The target is peptide methionine sulfoxide reductase MsrB: MSKKNLDHLSEEQRYVTQEKGTEAPFTGELLHNKESGTYQCVCCGADLFSSDTKFDSGTGWPSFYDVMSSTAVKVEVDHSHGMVRQEVLCGSCNAHLGHVFNDGPDPTGLRYCINSLSLEFEKD

Our starting binder is this nanobody, numbered sequentially along its chain: QLQLVESGGGLVQAGGSLRLSCTASGSTWMMGWFRQGPGKEREFVAYIHISDGRTYYADSVKGRFTISRDNAKNTLYLQMNSLKSEDTAVYYCAAVDVGSNLRVVWGKGTRVTVSS

In silico complex, binder last:
């Protein structure tokens, strides 16, 4: 397991990353970010998504069609809230990031629907 | 398809109150209110998680507006007190559809006009 120092997190960031919370749609700081750079795990700093894969999905959360690397995230079945979804976790520290769906754009057909509160942005 | 129907908008004098309603035709797990004032972009007002009742408010409405829900009627409410002219807007109900992969569904809106 990678590091678990969480002292830098806000209460809302802890709710999302540690308790599988979902931020309210259209409220996330990074939702409309169009700058070139890297989206990192807010908990451990691991690289998760590139700005090159971010797209406007209209769903109210940051959306990416691919991951930074094959080990950047883990995907697990999530039975919470009366739904069956594919949960996306940080591959390094297991922080909850969001969910992935098969309704995304080419080339992958995937939509990683990620809480802005689970991310930190490093501008190029 | 989940549908949302808002009601309760109207003309009210500054300092007055209104209660907005939004009835959902299907299952939701997050519902909220947004508004769009004249010449402005749509902005967040308030949100509620259906399962545990957690609420969130925009700073501009904290202490004046209260979001609540009647689970039996599948109806969302926004109690708006101490209304200001700046609250004049079309108010839209929004919901996260359980079956739509976290897509947000919008109502058609209800107009609120606050006269000074």
């Amino acid at each position: 397991m990678s590091k678990k120092n969480l002292d830098h997190l806000s209460e809302e960031q802890r709710y999302v990353t540690q308790e599988k919370g979902t931020e309210a749609p259209f409220t996330g700081e990074l939702l409309h970010n169009k700058e070139s750079g890297t989206y990192q795990c807010v908990c451990c700093g691991a690289d998760l998504f590139s700005s090159d894969t971010k797209f406007d999905s209209g769903t109210g959360w940051p959306s990416f069609y691919d991951v930074m690397s094959s080990t950047a995230v883990k995907v697990e079945v999530d039975h919470s809230h009366g739904m069956v979804r594919q949960e996306v976790l940080c591959g390094s520290c297991n922080a909850h990031l969001g969910h992935v769906f098969n309704d995304g754009p080419d080339p992958t057909g995937l939509r990683y629907c990620i809480n802005s509160l689970s991310l930190e942005f490093e501008k190029d | 398809q989940l549908q949302l129907v808002e009601s309760g908008g109207g003309l009210v004098q500054a300092g007055g109150s209104l209660r907005l309603s939004c009835t959902a035709s299907g299952s939701t797990w997050m519902m909220g209110w947004f508004r769009q004032g004249p010449g402005k972009e749509r902005e967040f007002v308030a949100y509620i998680h259906i399962s545990d009742g957690r609420t969130y408010y925009a700073d501009s409405v904290k202490g004046r507006f209260t979001i609540s829900r009647d689970n039996a009627k599948n109806t969302l409410y926004l109690q708006m007190n101490s209304l200001k002219s700046e609250d004049t807007a079309v108010y839209y109900c929004a919901a996260v559809d359980v079956g739509s992969n976290l897509r947000v569904v919008w109502g058609k809106g209800t107009r609120v006009t606050v006269s000074s």

Nothing here is measured in an assay; every structure and every effect on binding is a model's prediction.

## Round 1: R54F

Per the model, R54F probably does not alter affinity for the target. In the binder's CDR2 loop, arginine rests against Y15 on a target helix, and phenylalanine does the same. Elsewhere, the binder's D52 gains packing and a hydrogen bond with Y15, and its F44 reaches the target's A24, with no clear benefit. We keep the starting design as the parent, the one we build on.

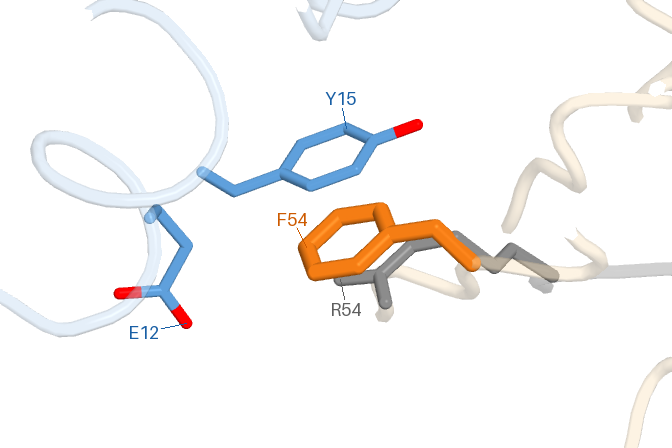
R54F is shown with the old side chain in gray, the new one in orange, and the target's E12 and Y15 in blue. Dashes in these pictures mark polar contacts in a single prediction; the description keeps to bonds found in a majority of the models.

## Round 2: S51G

The S51G variant shows essentially unchanged predicted binding. This CDR2 serine only grazes H81 in a target loop, and glycine has no lasting contact at all, so there seems to be little to lose. The parent stays.

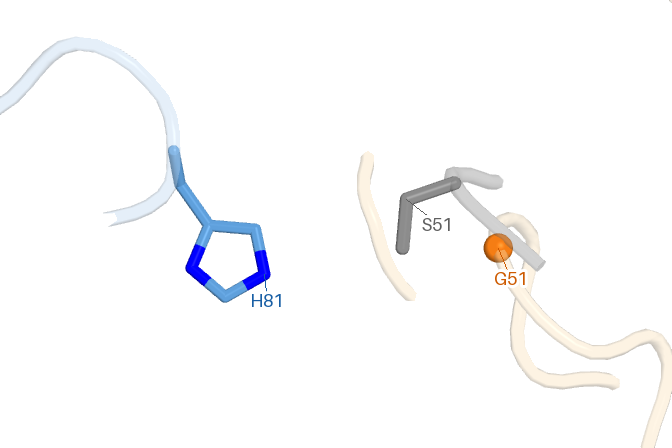
Here we see S51G with the target's H81.

## Round 3: V96I

V96I is worth a look, because it is predicted to impair binding. Valine, early in the binder's CDR3, lies against the target's W61. Isoleucine adds just one carbon, yet the model can no longer place the binder confidently. The space may be tight, though we have no reliable new contacts to confirm that. We keep valine.

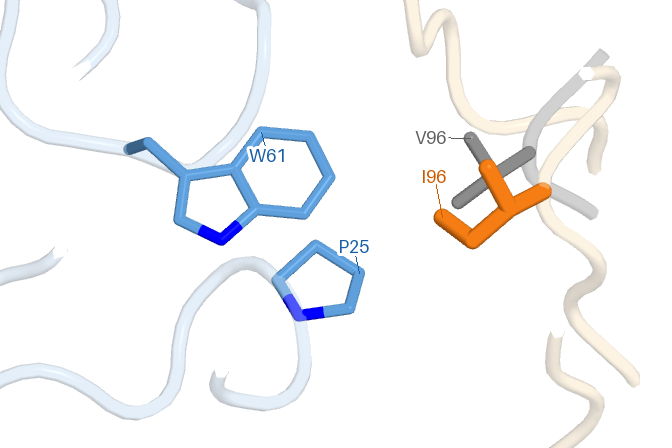
This view shows V96I with the target's P25 and W61.

## Round 4: N101V

In this binder, N101V reduces predicted binding. The CDR3 asparagine leans on the target's F101 and hydrogen-bonds to the target's D103, while its backbone bonds to the target's R111. With valine, the modelled complex is uncertain. Its branched, nonpolar side chain cannot donate a hydrogen bond, which may be part of the cost. Asparagine stays.

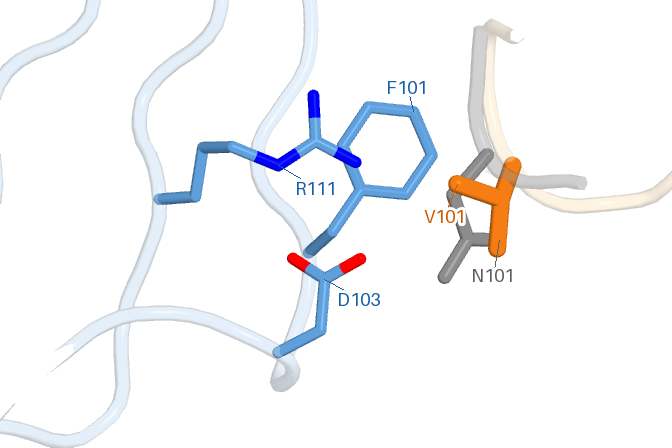
N101V appears alongside the target's F101, D103 and R111.

## Round 5: L102D

With L102D in place, the model has the target engaged far better than by the parent. Leucine, in CDR3, nestles against the target's W61, F101 and C113, which looks like a natural home for a hydrophobic residue. But aspartate keeps both aromatic contacts, gives up C113, and forms a salt bridge with R85 on a target strand. That charge pairing probably drives the gain, so look for charged neighbours even around a greasy site. This variant becomes the parent.

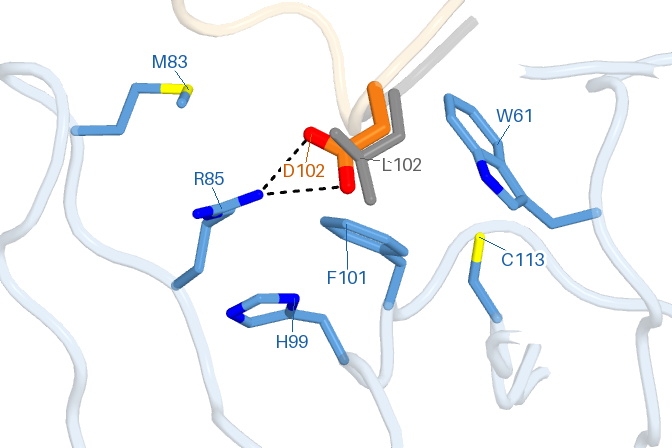
L102D is drawn among the target's W61, M83, R85, H99, F101 and C113.

## Round 6: D102K

We assess D102K, and the binder is predicted to underperform the parent by a wide margin. Lysine touches the target's W61, F101 and C113, as leucine does, and the binder's M30 picks up the target's A24. However, the salt bridge to the target's R85 is gone and the two charges now match, which supports our reading of the aspartate. We keep D102.

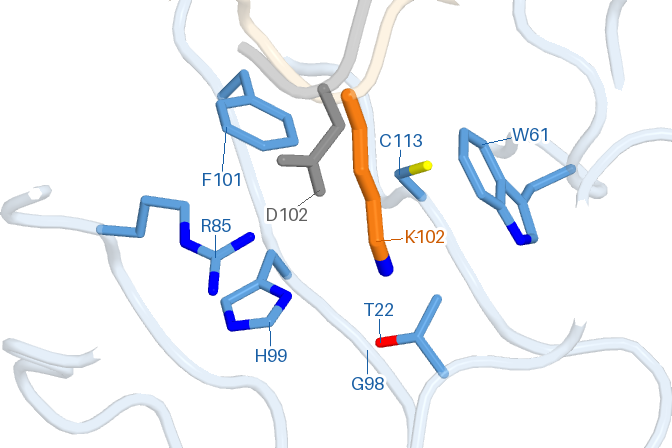
This close-up shows D102K with target residues including W61, R85, F101 and C113.

## Round 7: N101D

According to the model, N101D probably lowers affinity sharply. Aspartate preserves the packing against the target's F101 and the backbone bond to its R111, but the hydrogen bond to the target's D103 gives way to two negative charges close together. The binder's V104 also loses the target's F26. Repulsion is the likely problem: the charge that suits binder position 102 meets a very different partner one residue away. The parent stands.

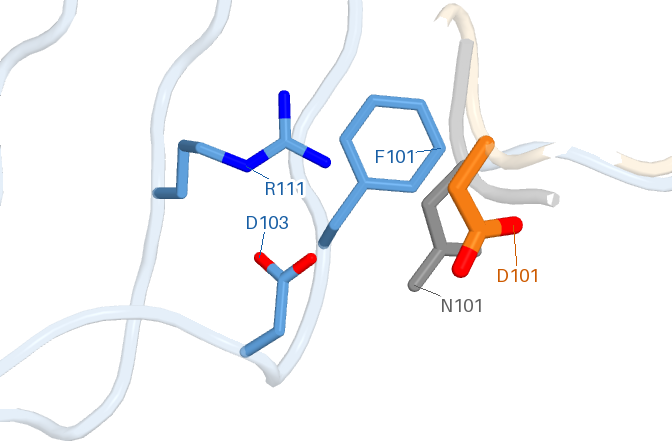
Here is N101D with the target's F101, D103 and R111.

## Round 8: H49F

The H49F variant shows reduced binding in the prediction. Histidine, near the start of CDR2, touches the target's T22 and hydrogen-bonds to both that residue's backbone and the target's Y15. Phenylalanine contacts both residues but can form neither bond. The binder's Y47 picks up a bond to the T22 backbone, apparently too little to compensate. We retain histidine.

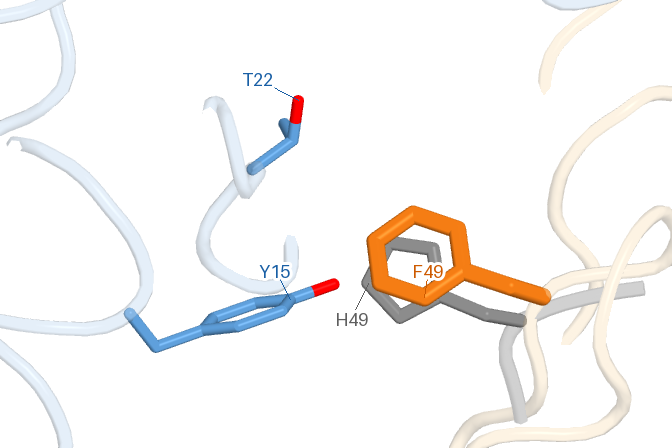
H49F is shown beside the target's Y15 and T22.

## Round 9: S51A

S51A merits a look, because it doesn't appreciably move predicted binding. Alanine brushes the target's H81 as lightly as serine does. Together with the glycine result, this suggests that the serine hydroxyl contributes little. We stay with the parent.

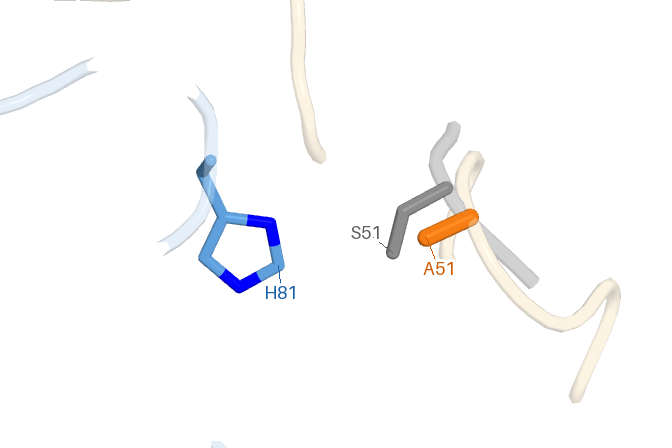
This view pairs S51A with the target's H81.

## Round 10: W29L

In this binder, W29L leaves computed binding about the same. The CDR1 tryptophan spans the target's loop residues T22, H81 and M83, while leucine reaches only the first two. Meanwhile, the binder's V96 and D102 gain packing against the target's P25 and R85, respectively. These shifts may offset the loss, or the large ring may be dispensable. The change is not carried forward.

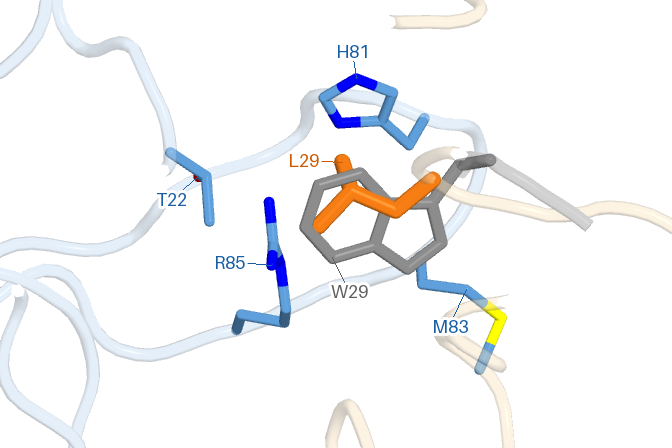
W29L appears with the target's T22, H81, M83 and R85.

## Round 11: Y47R

With Y47R in place, the target is expected to be engaged about as well as by the parent. Just ahead of CDR2, arginine keeps tyrosine's contact with the target's A24 and adds a salt bridge to E12 on a target helix, while the binder's F34 loses the target's F26. A new salt bridge need not pay off, perhaps because pairing charges also means partly stripping them of water. Tyrosine stays.

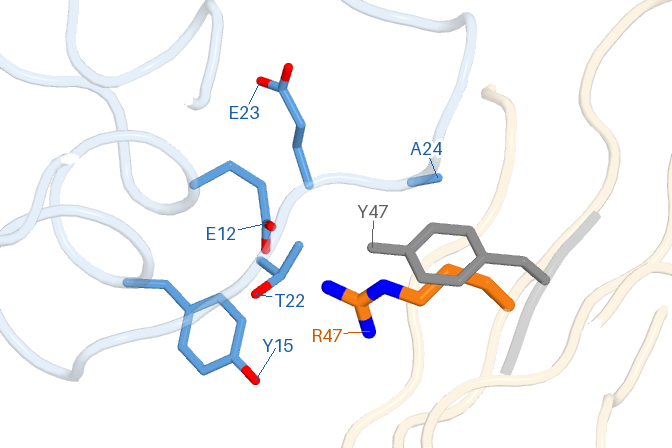
Here we see Y47R with the target's E12, Y15, T22, E23 and A24.

## Round 12: V104F

We assess V104F, and the binder falls far below the parent in predicted binding. This valine, late in CDR3, fits against the target's P25, F26 and W61. Phenylalanine is also hydrophobic but much larger, and the model finds no dependable arrangement for the complex. Crowding is a plausible cause, although we cannot see it directly. We keep valine.

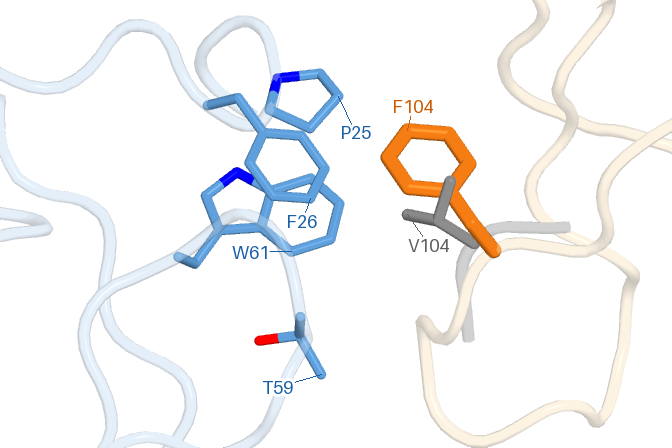
V104F is drawn with the target's P25, F26, T59 and W61.

## Round 13: Y47L

Per the model, Y47L probably makes little difference to affinity. Leucine takes over tyrosine's contact with the target's A24, while the binder's H49 loses its hydrogen bond to the target's Y15. Tyrosine, arginine and leucine all reach A24 and fare alike, so this position appears tolerant. The parent is unchanged.

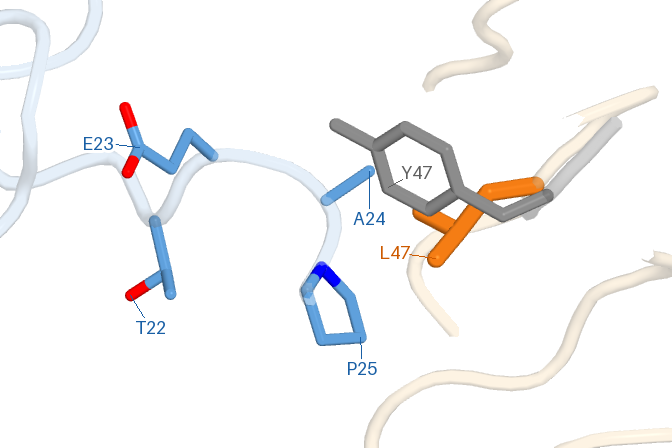
This close-up shows Y47L with the target's T22, E23, A24 and P25.

## Round 14: N101Y

The N101Y variant shows weaker modelled binding. Tyrosine retains the contact with the target's F101 and the backbone bond to its R111, but merely rests against the target's D103, where asparagine hydrogen-bonds. Taken with valine and aspartate, this points to a preference for a compact, neutral hydrogen-bond donor. We again keep asparagine.

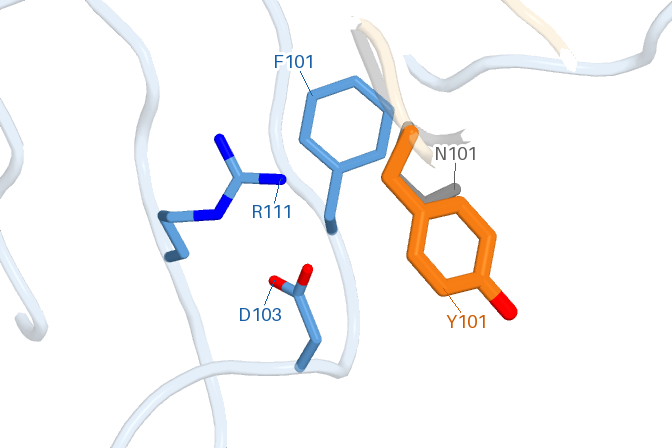
N101Y is shown with the target's F101, D103 and R111.

## Round 15: S51D

S51D is worth a look, because it leaves predicted binding roughly where it is. Serine's glancing touch on the target's H81 becomes real packing and a hydrogen bond with aspartate. Why that brings no clear gain is not evident from the contacts. The parent keeps its serine.

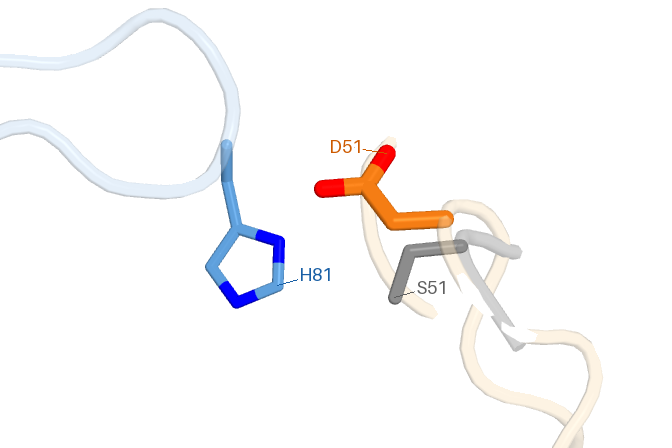
Here is S51D beside the target's H81.

## Round 16: R54Y

In this binder, R54Y greatly boosts predicted binding. The parent's arginine lies against the target's Y15 and forms a salt bridge with its E12; tyrosine keeps only the Y15 contact. Around it, the binder's Y47 gains a hydrogen bond to the target's T22 backbone and packing against its E23. The binder's D52 replaces its H49 as a hydrogen-bond partner for Y15, and its F34 loses the target's F26.

This rearrangement may improve the fit, but the contacts do not fully explain the gain. R54F also brings the D52 bond, without benefit, and because it is made in a different parent we cannot simply credit tyrosine's hydroxyl. We carry R54Y forward.

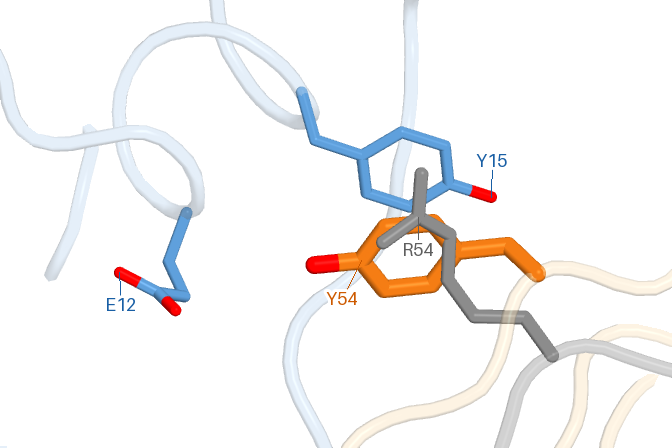
R54Y appears with the target's E12 and Y15.

## What the predictions favor

The best design overall combines L102D and R54Y and is predicted to bind far better than the start, with a confidently modelled interface.

Here is its sequence: QLQLVESGGGLVQAGGSLRLSCTASGSTWMMGWFRQGPGKEREFVAYIHISDGYTYYADSVKGRFTISRDNAKNTLYLQMNSLKSEDTAVYYCAAVDVGSNDRVVWGKGTRVTVSS

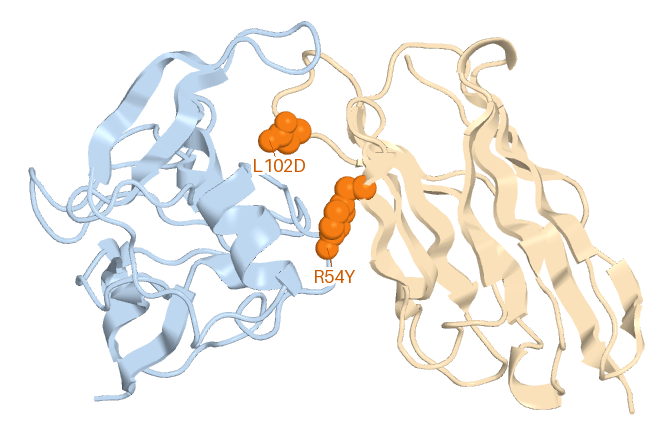
The whole final complex shows the target in pale blue and the binder in pale orange, with the L102D and R54Y side chains as orange spheres.

Against MsrB, the predictions favor a closely matched CDR3. Binder position 102 does best with aspartate, pairing with the target's R85 while lying against its W61 and F101. Binder position 101 prefers neutral asparagine, bonded to the target's D103 and, through its backbone, R111. Compact valines suit binder positions 96 and 104, with the latter meeting the target's P25, F26 and W61.

In the binder's CDR2, the predictions favor a polar histidine at 49 for the target's T22 backbone, and tyrosine at 54 against the target's Y15. Binder positions 29, 47 and 51 tolerate the changes tried, although those all precede R54Y and the new contacts of Y47.

The things to avoid in the binder, by these predictions, are a positive charge at 102, an acidic or hydrophobic replacement at 101, extra bulk at 96 or 104, and a ring that cannot hydrogen-bond at 49.